# Mutations in an antibody Fv against a Citromicrobium RelE/ParE toxin

The starting design is an antibody Fv modelled against a type II toxin-antitoxin system RelE/ParE family toxin from Citromicrobium, where it sits across an arginine-rich surface.

Target: MTDLVISEAARADLREIVDYIARDNPERAETFLDELLARITAVAEHPQAYPVRTDWPVPVRAAVHRRYLIVFREQEQRVEIARVLHSARDIPAILRDQ

Starting design: VH: EVQLVESGGGLVQPGGSLRLSCAASGFTFSNYYIHWVRQAPGKGLEWVGWILPGPGYTDYADSVKGRFTISADTSKNTAYLQMNSLRAEDTAVYYCARDGNYLDYWGQGTLVTVSS VL: DIQMTQSPSSLSASVGDRVTITCRASQDIDNELAWYQQKPGKAPKLLIYSASTLQSGVPSRFSGSGSGTDFTLTISSLQPEDFATYYCQQDFGAPLTFGQGTKVEIK

Backbone model:
């Protein structure tokens, strides 16, 4: 099967999202994390379904879940989740600083 | 406990401007998306846009982009819809709604009438 | 834009009847669909989210099913208070879009 790696940066992103929601809605934070992880698993099963973003400064792909972008790269049946970011953020700037 | 109250609706001429308010209480205002949804008389629901008040992120429907601006004042727990260059087709009841998981709480709406 | 098409546009039914309303998305939206109830002169009320999950405080006679493009709202035993218009709504992709509504009338 495709190897799936969630980077340290992506794990930090997930913690930040969950903590933000949980301040007022801990039940939703749990279900939203489950949704994001399910989407990440689905991405890893069919990474080629998400075209490389040519409008970004690095060759990465993205999947959308509820206004969040799951930013990842795929090489030789390995999928690395690079970031999980709110879509309204300056994604090109964030990706350049990596 | 969760409440949203819209205000600021009224009669305005085409090309005019109007600002709606959505006063929120009973939840941490900065952490929830606030949506504006409108309903023309006898018609269905149309999404207008949203704001996430903490970071100030927004998005808009194409039909209002460039004419409407959504903002928030977290010190007052209030979201605003600034409507400019109003047209007859903007006539509607305007609702604000909280997005906990989908639109789980709605205000009662405020009527905006755009007519000569 | 993702178009949401509801059918029927209206229906009449008796108290106790099973009522089925359908919603079709113009593309695959996974399970990112909600159902709302709106009574005349009132704001909409969330009934079902994520296609099939019942919102807290909503009577168990309401249920939702489907995924992909075809979704169904079912009222297992229609009650007098269920006279309303029902809307589906997707939040899979921007912009958020609603179906045109289904008016349910009690005979």
């Amino acid at each position: 099967m495709t190897d799936l790696v969630i980077s340290e940066a992506a794990r930090a992103d997930l913690r930040e999202i969950v903590d933000y929601i949980a301040r007022d809605n801990p039940e939703r934070a749990e279900t939203f994390l489950d949704e994001l992880l399910a989407r990440i698993t689905a991405v890893a099963e069919h990474p080629q379904a998400y075209p490389v973003r040519t409008d970004w400064p690095v060759p990465v792909r993205a999947a959308v879940h509820r206004r969040y972008l799951i930013v990842f790269r795929e090489q030789e049946q390995r999928v690395e989740i690079a970031r999980v970011l709110h879509s309204a953020r300056d994604i090109p700037a964030i990706l350049r600083d990596q | 406990e969760v409440q949203l109250v819209e205000s600021g609706g009224g009669l305005v001429q085409p090309g005019g401007s109007l600002r709606l308010s959505c006063a929120a209480s009973g939840f941490t205002f900065s952490n929830y998306y606030i949506h504006w949804v409108r309903q023309a008389p006898g018609k269905g629901l149309e999404w207008v846009g949203w704001i996430l008040p903490g970071p100030g992120y927004t998005d808009y429907a194409d039909s209002v982009k460039g004419r409407f601006t959504i903002s928030a004042d977290t010190s007052k727990n209030t979201a605003y819809l600034q409507m400019n260059s109003l047209r007859a087709e903007d006539t509607a009841v305007y609702y604000c709604a909280r997005d906990g998981n989908y639109l789980d709480y709605w205000g009662q709406g405020t009527l905006v009438t755009v007519s000569s | 834009d993702i178009q949401m098409t509801q059918s029927p546009s209206s229906l009449s039914a008796s108290v106790g009847d099973r009522v089925t309303i359908t919603c079709r998305a113009s593309q695959d939206i996974d399970n990112e669909l909600a159902w709302y109830q709106q009574k005349p002169g009132k704001a909409p009320k969330l009934l079902i989210y994520s296609a099939s999950t019942l919102q807290s405080g909503v009577p168990s006679r309401f249920s939702g099913s489907g995924s992909g493009t075809d979704f169904t709202l079912t009222i297992s035993s229609l009650q007098p208070e269920d006279f309303a218009t029902y809307y589906c709504q997707q939040d899979f992709g921007a912009p958020l879009t609603f179906g045109q509504g289904t008016k349910v009338e009690i005979k």

Binder residues carry H: (heavy chain) or L: (light chain), and target residues have no prefix. Numbering is sequential along each chain, not by an antibody scheme. Every structure and every change in binding here is computed rather than measured.

The target's loop residues R66 and R67 form salt bridges with H:D99 and L:D91, surrounded by H:Y33, H:W50, H:Y102 and L:E32. CDR-H1 lies along the helix bearing Y20 and D24, while H:Y57 covers H86, A88 and R89. H:N101 reaches R28, and L:D30 pairs with R39.

Each design is compared with the parent sequence, the best design up to that point.

## L:A94S

L:A94, in CDR-L3, has no lasting contact with the target. Under L:A94S, predicted binding is essentially unaffected. The added hydroxyl finds no steady partner, and the parent sequence stays as it is.

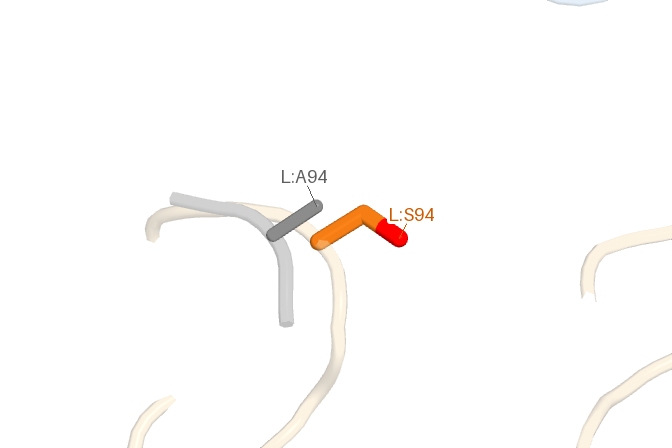
L:A94S, with the old side chain gray and the new one orange; target residues, blue in close-ups, are too distant to appear here. Here and below, any dashes link polar atoms that lie close in one sampled model; the text counts only contacts that most of the models share.

## H:D99P/H:G100S

In CDR-H3, H:D99 pairs with R66 and R67, and H:G100 grazes R28. The variant is predicted to associate far less readily than the parent sequence and has no reliable placement on the target. Proline removes a countercharge to the arginines, and both mutations restrict the backbone, so either could be responsible.

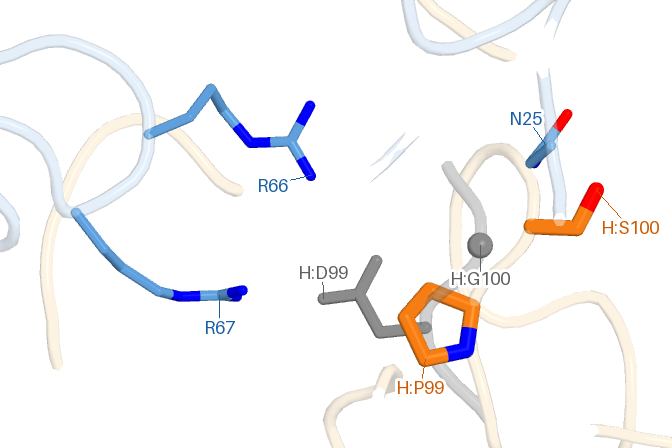
H:D99P/H:G100S overlaid on the parent pose, near N25, R66 and R67.

## H:Y32M/H:Y57H/L:L96A

H:Y32 hydrogen-bonds to D24, H:Y57 rests on H86, A88 and R89, and L:L96 just reaches R67. The prediction classes this design as strongly affinity-reducing. Its binding mode is uncertain. A missing hydroxyl and smaller side chains may loosen separate parts of the interface at once.

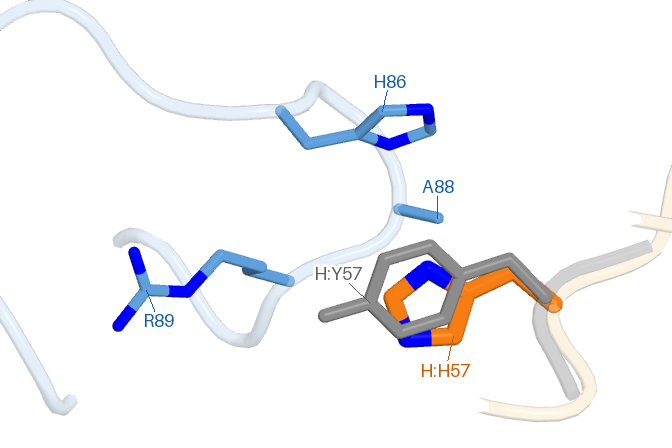
H:Y57H overlaid on the parent pose, beside H86, A88 and R89.

## H:S30N/H:D99T/H:N101D

H:S30 makes a backbone hydrogen bond to Y20, H:D99 pairs with the central arginines, and H:N101 hydrogen-bonds to R28 and R66. With these mutations, computed binding is far worse, and no convincing complex emerges. An acid at H:101 apparently cannot replace the one lost at H:99, at least in this combination.

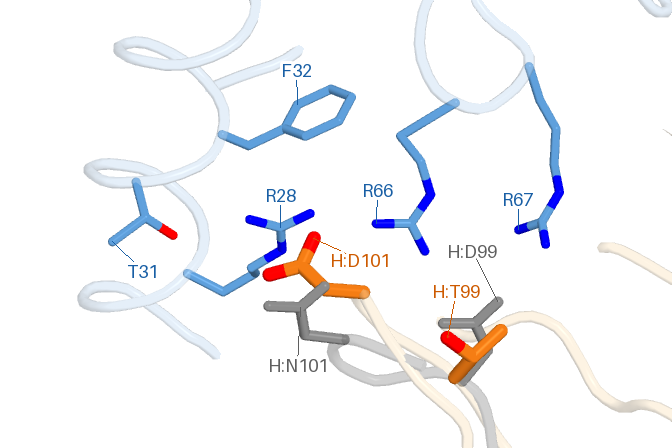
H:D99T/H:N101D overlaid on the parent pose, with R28, R66 and R67 among the residues nearby.

## H:W50P

H:W50, in CDR-H2, lies against R67 and H86. The proline variant is expected to associate far less readily and cannot be placed with confidence. The broad indole probably suits the flat faces of arginine and histidine, although proline could also distort the antibody's own strand.

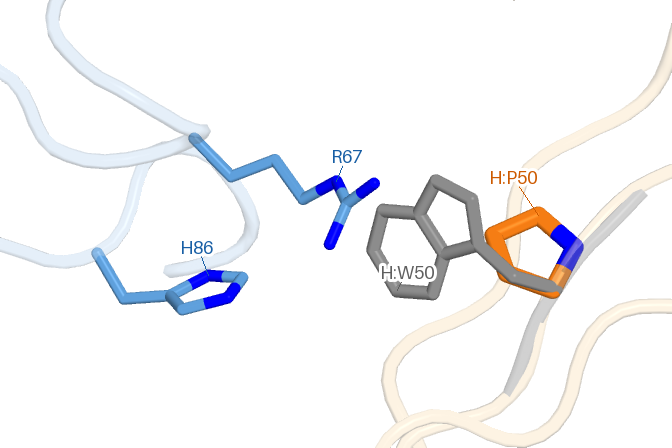
H:W50P overlaid on the parent pose, next to R67 and H86.

## H:N31L

H:N31, in CDR-H1, rests against Y20. The mutation is predicted to be affinity-enhancing, and this design becomes the parent sequence. Leucine keeps Y20 and extends the packing to R23 and D24. A nonpolar side chain likely fits the tyrosine ring and the aliphatic stem of R23 better than a polar amide does.

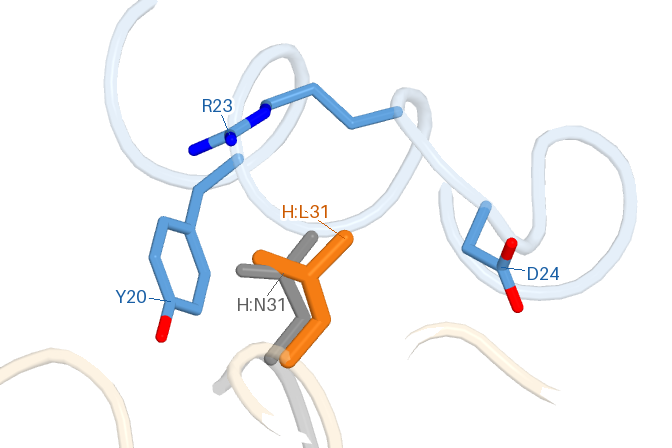
H:N31L beside Y20, R23 and D24.

## H:Y32F/L:D91Y

H:Y32 hydrogen-bonds to D24, while L:D91, in CDR-L3, forms salt bridges with R66 and R67. Under this pair, modelled binding is far worse, with no dependable pose. Phenylalanine lacks the hydroxyl for D24, and tyrosine puts neutral bulk where the arginines had an acid. Either loss may matter.

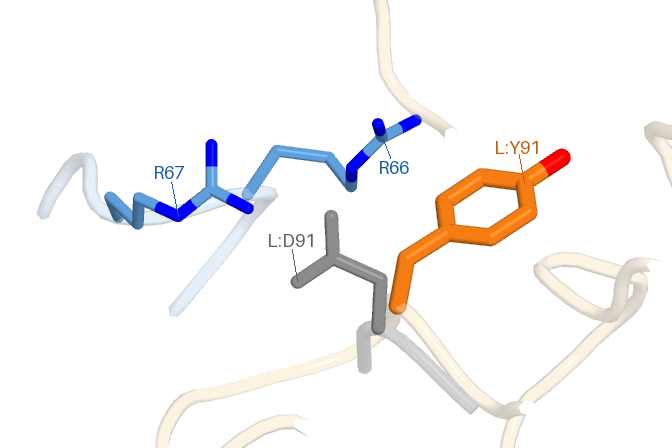
L:D91Y overlaid on the parent pose, facing R66 and R67.

## H:Y33D/H:N101H

H:Y33 lies against R67 and hydrogen-bonds to H86, and H:N101 links R28 and R66. This design is predicted to associate far less readily, and its placement is unresolved. Extra negative charge seems insufficient on this basic surface when it costs an aromatic ring, though histidine may also fit poorly at H:101.

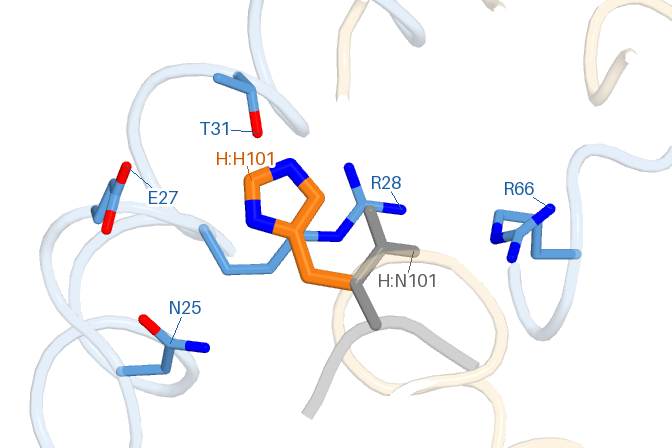
H:N101H among N25, E27, R28, T31 and R66.

## H:N101G/L:D30G

H:N101 hydrogen-bonds to R28 and R66, and L:D30, in CDR-L1, pairs with R39. The computed effect is strongly affinity-reducing, with no well-defined complex. Glycines remove both arginine-binding side chains and may make their loops more mobile.

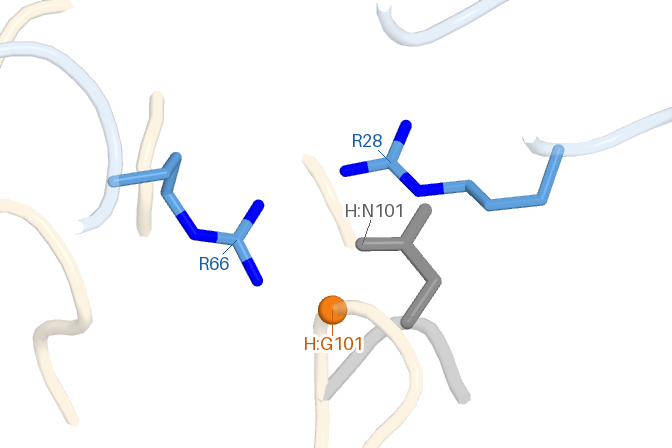
H:N101G overlaid on the parent pose, near R28 and R66.

## H:F27I/H:S30R

In CDR-H1, H:F27 brushes D24 and H:S30 makes a backbone hydrogen bond to Y20. Under these mutations, predicted binding is far worse. H:R30 keeps that bond but brings a positive charge close to R23. H:I27 has no steady contact, and H:T28 loses its backbone hydrogen bond to D24. Repulsion and weaker support for the loop are both plausible causes.

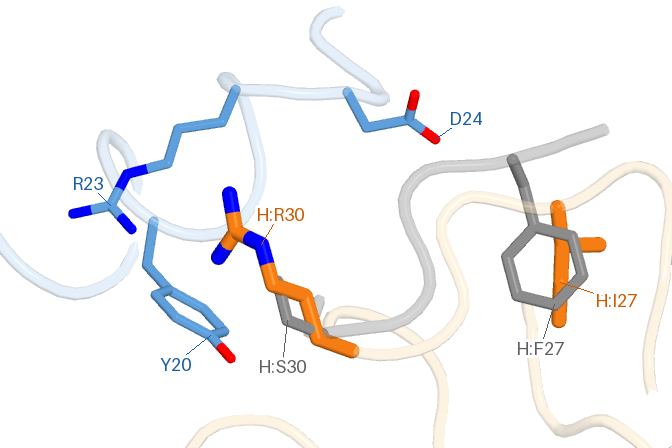
H:F27I/H:S30R alongside Y20, R23 and D24.

## H:L31F/L:D30E/L:E32Y

H:L31 covers Y20, R23 and D24, and L:D30 pairs with R39. L:E32 forms a salt bridge with R66 but lies near the like-charged E35. The variant is expected to associate less readily than the parent sequence.

H:F31 and L:E30 keep the same partners, while L:Y32 hydrogen-bonds to H65 and lies against H65 and R66. The salt bridge from L:32 and the H:T28 backbone bond to D24 are gone. The larger side chains may fit less comfortably, but the contacts do not clearly explain the result.

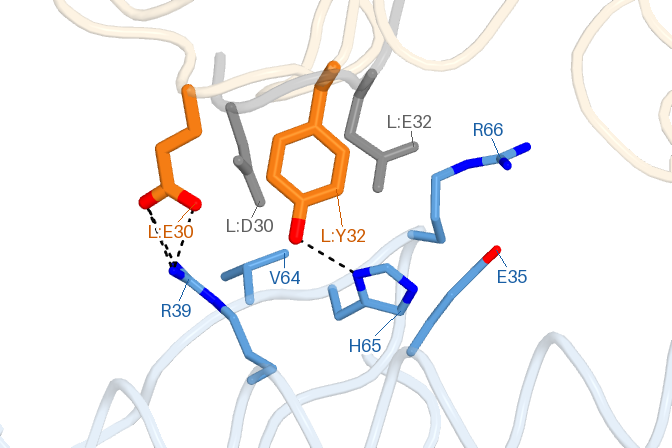
L:D30E/L:E32Y with E35, R39, V64, H65 and R66.

## H:Y57F/H:Y102L

H:Y57, in CDR-H2, covers H86, A88 and R89, and H:Y102, in CDR-H3, leans on R66. The pair is predicted to be strongly affinity-reducing and gives no trustworthy pose. The cause could be the lost hydroxyl at H:57, the lost ring beside R66, or both.

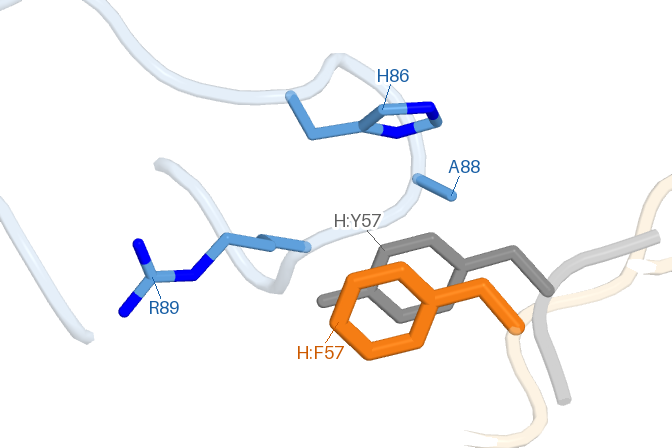
H:Y57F near H86, A88 and R89.

## H:L31N/H:Y57F

H:L31, which covers Y20, R23 and D24, returns to asparagine, and H:Y57, over H86, A88 and R89, loses its hydroxyl. Modelled binding is far worse. H:N31 only skims the helix, and the H:T28 backbone bond to D24 disappears. Undoing the leucine likely explains part of the drop. Its size hints that the hydroxyl matters too, although H:F57 keeps the same packing partners.

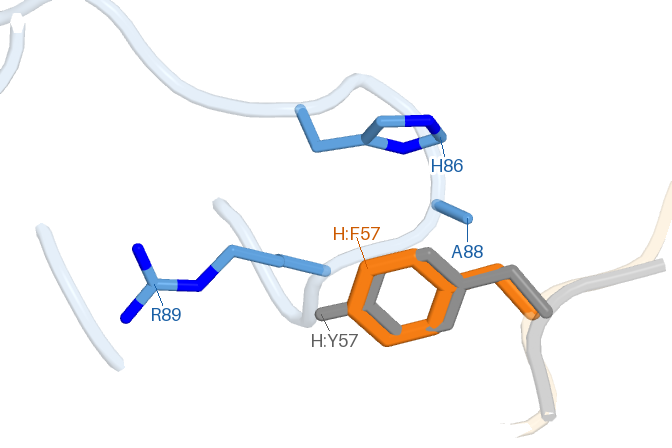
H:Y57F against H86, A88 and R89.

## L:E32L/L:G93N

L:E32, in CDR-L1, sits between the attraction of R66 and the repulsion of E35, while L:G93, in CDR-L3, has no stable contact. This design is predicted to associate more readily and becomes the parent sequence.

L:L32 lies against H65 and R66, L:N93 meets V64, and L:F92 gains a backbone-to-backbone hydrogen bond with R66. Relief of the repulsion and a closer CDR-L3 may together outweigh the lost salt bridge, but neither mutation is tested alone. The H:T28 backbone bond to D24 is lost here too, so it appears dispensable.

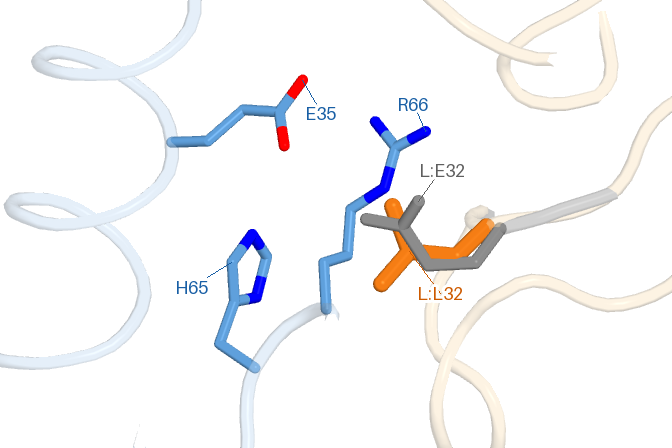
L:E32L beside E35, H65 and R66.

## H:G54Y/L:D91Y/L:N93I

H:G54, in CDR-H2, lightly touches Y20, L:D91 pairs with R66 and R67, and L:N93 rests on V64. The prediction is strongly affinity-reducing, with no settled binding mode. As in the earlier design containing L:D91Y, the missing acid is a likely contributor, though a bulky ring replacing glycine could also disturb CDR-H2.

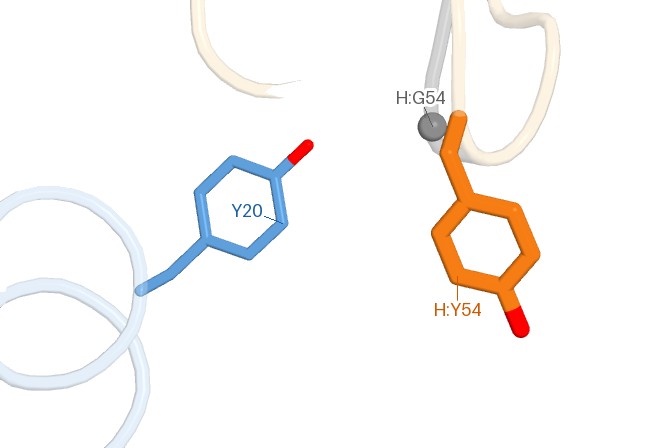
H:G54Y overlaid on the parent pose, next to Y20.

## H:Y102F/L:A94S/L:P95S

H:Y102 leans on R66, while L:A94 and L:P95 make no consistent target contact. Under these mutations, predicted binding is better, and the design becomes the parent sequence.

H:F102 keeps a ring against R66, L:S94 adds a backbone-to-backbone hydrogen bond with that residue, and L:S95 has no steady partner. Since L:A94S alone is neutral in the starting design, the new bond may depend on a loop reshaped by losing proline or by the inherited L:N93. The share of each mutation is unknown.

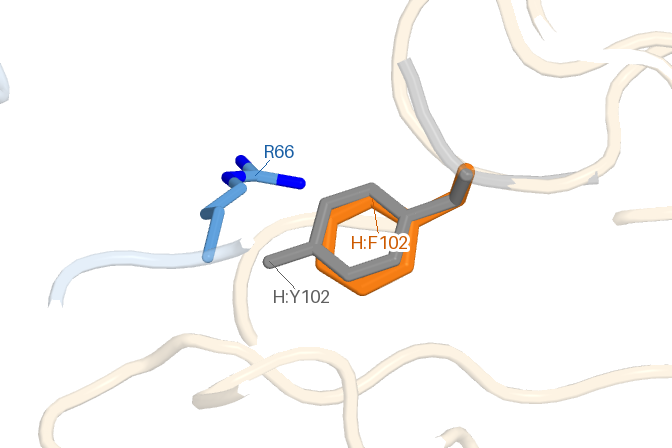
H:Y102F beside R66.

## H:F102I/L:D91G

H:F102 lies against R66, and L:D91 forms salt bridges with R66 and R67. The variant is computed to associate far less readily. H:I102 loses steady contact, and L:G91 scarcely reaches R66. Packing also lapses between H:N101 and R28, L:L32 and R66, and L:N93 and V64, which suggests that the grip on the central arginines holds neighbouring contacts in place.

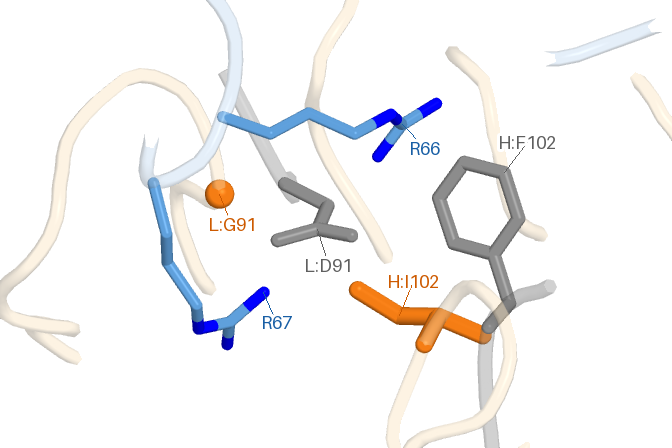
H:F102I/L:D91G with R66 and R67.

## H:N31L/H:Y102F/L:E32L/L:G93N/L:A94S/L:P95S

The best design overall carries these mutations. It is predicted to bind far better than the starting design, and its interface is modelled with confidence.

Final design: VH: EVQLVESGGGLVQPGGSLRLSCAASGFTFSLYYIHWVRQAPGKGLEWVGWILPGPGYTDYADSVKGRFTISADTSKNTAYLQMNSLRAEDTAVYYCARDGNFLDYWGQGTLVTVSS VL: DIQMTQSPSSLSASVGDRVTITCRASQDIDNLLAWYQQKPGKAPKLLIYSASTLQSGVPSRFSGSGSGTDFTLTISSLQPEDFATYYCQQDFNSSLTFGQGTKVEIK

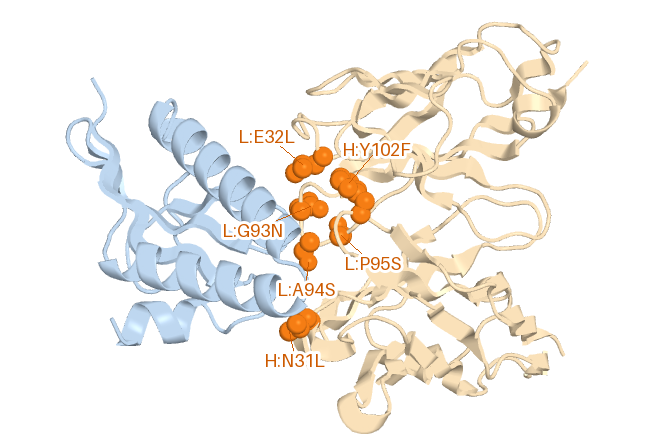
The whole final complex, with the target pale blue, the binder pale orange and side chains that differ from the start as orange spheres.

## What this target wants from a binder

The predictions favor enclosing R66 and R67 with acids at H:99 and L:91 and aromatic rings at H:33, H:50 and H:102, where phenylalanine suffices. In the final model, L:D91 pairs with both arginines and H:D99 with R67, while the amide of H:N101 links R66 to R28. Apart from H:W50, the evidence for these positions comes from combined mutations.

Around that centre, they favor leucine at H:31 against the Y20 helix, tyrosine at H:32 for D24, tyrosine at H:57 over H86, A88 and R89, and an acid at L:30 for R39. Leucine at L:32 does well together with a CDR-L3 that reaches V64 and hydrogen-bonds to the backbone of R66.

The changes to avoid, by prediction, are removing the central acids or rings, including with proline or glycine, and probably placing like charges near R23 or E35. Although this surface is rich in arginine, an acid seems most useful where it meets one without also facing a target carboxylate.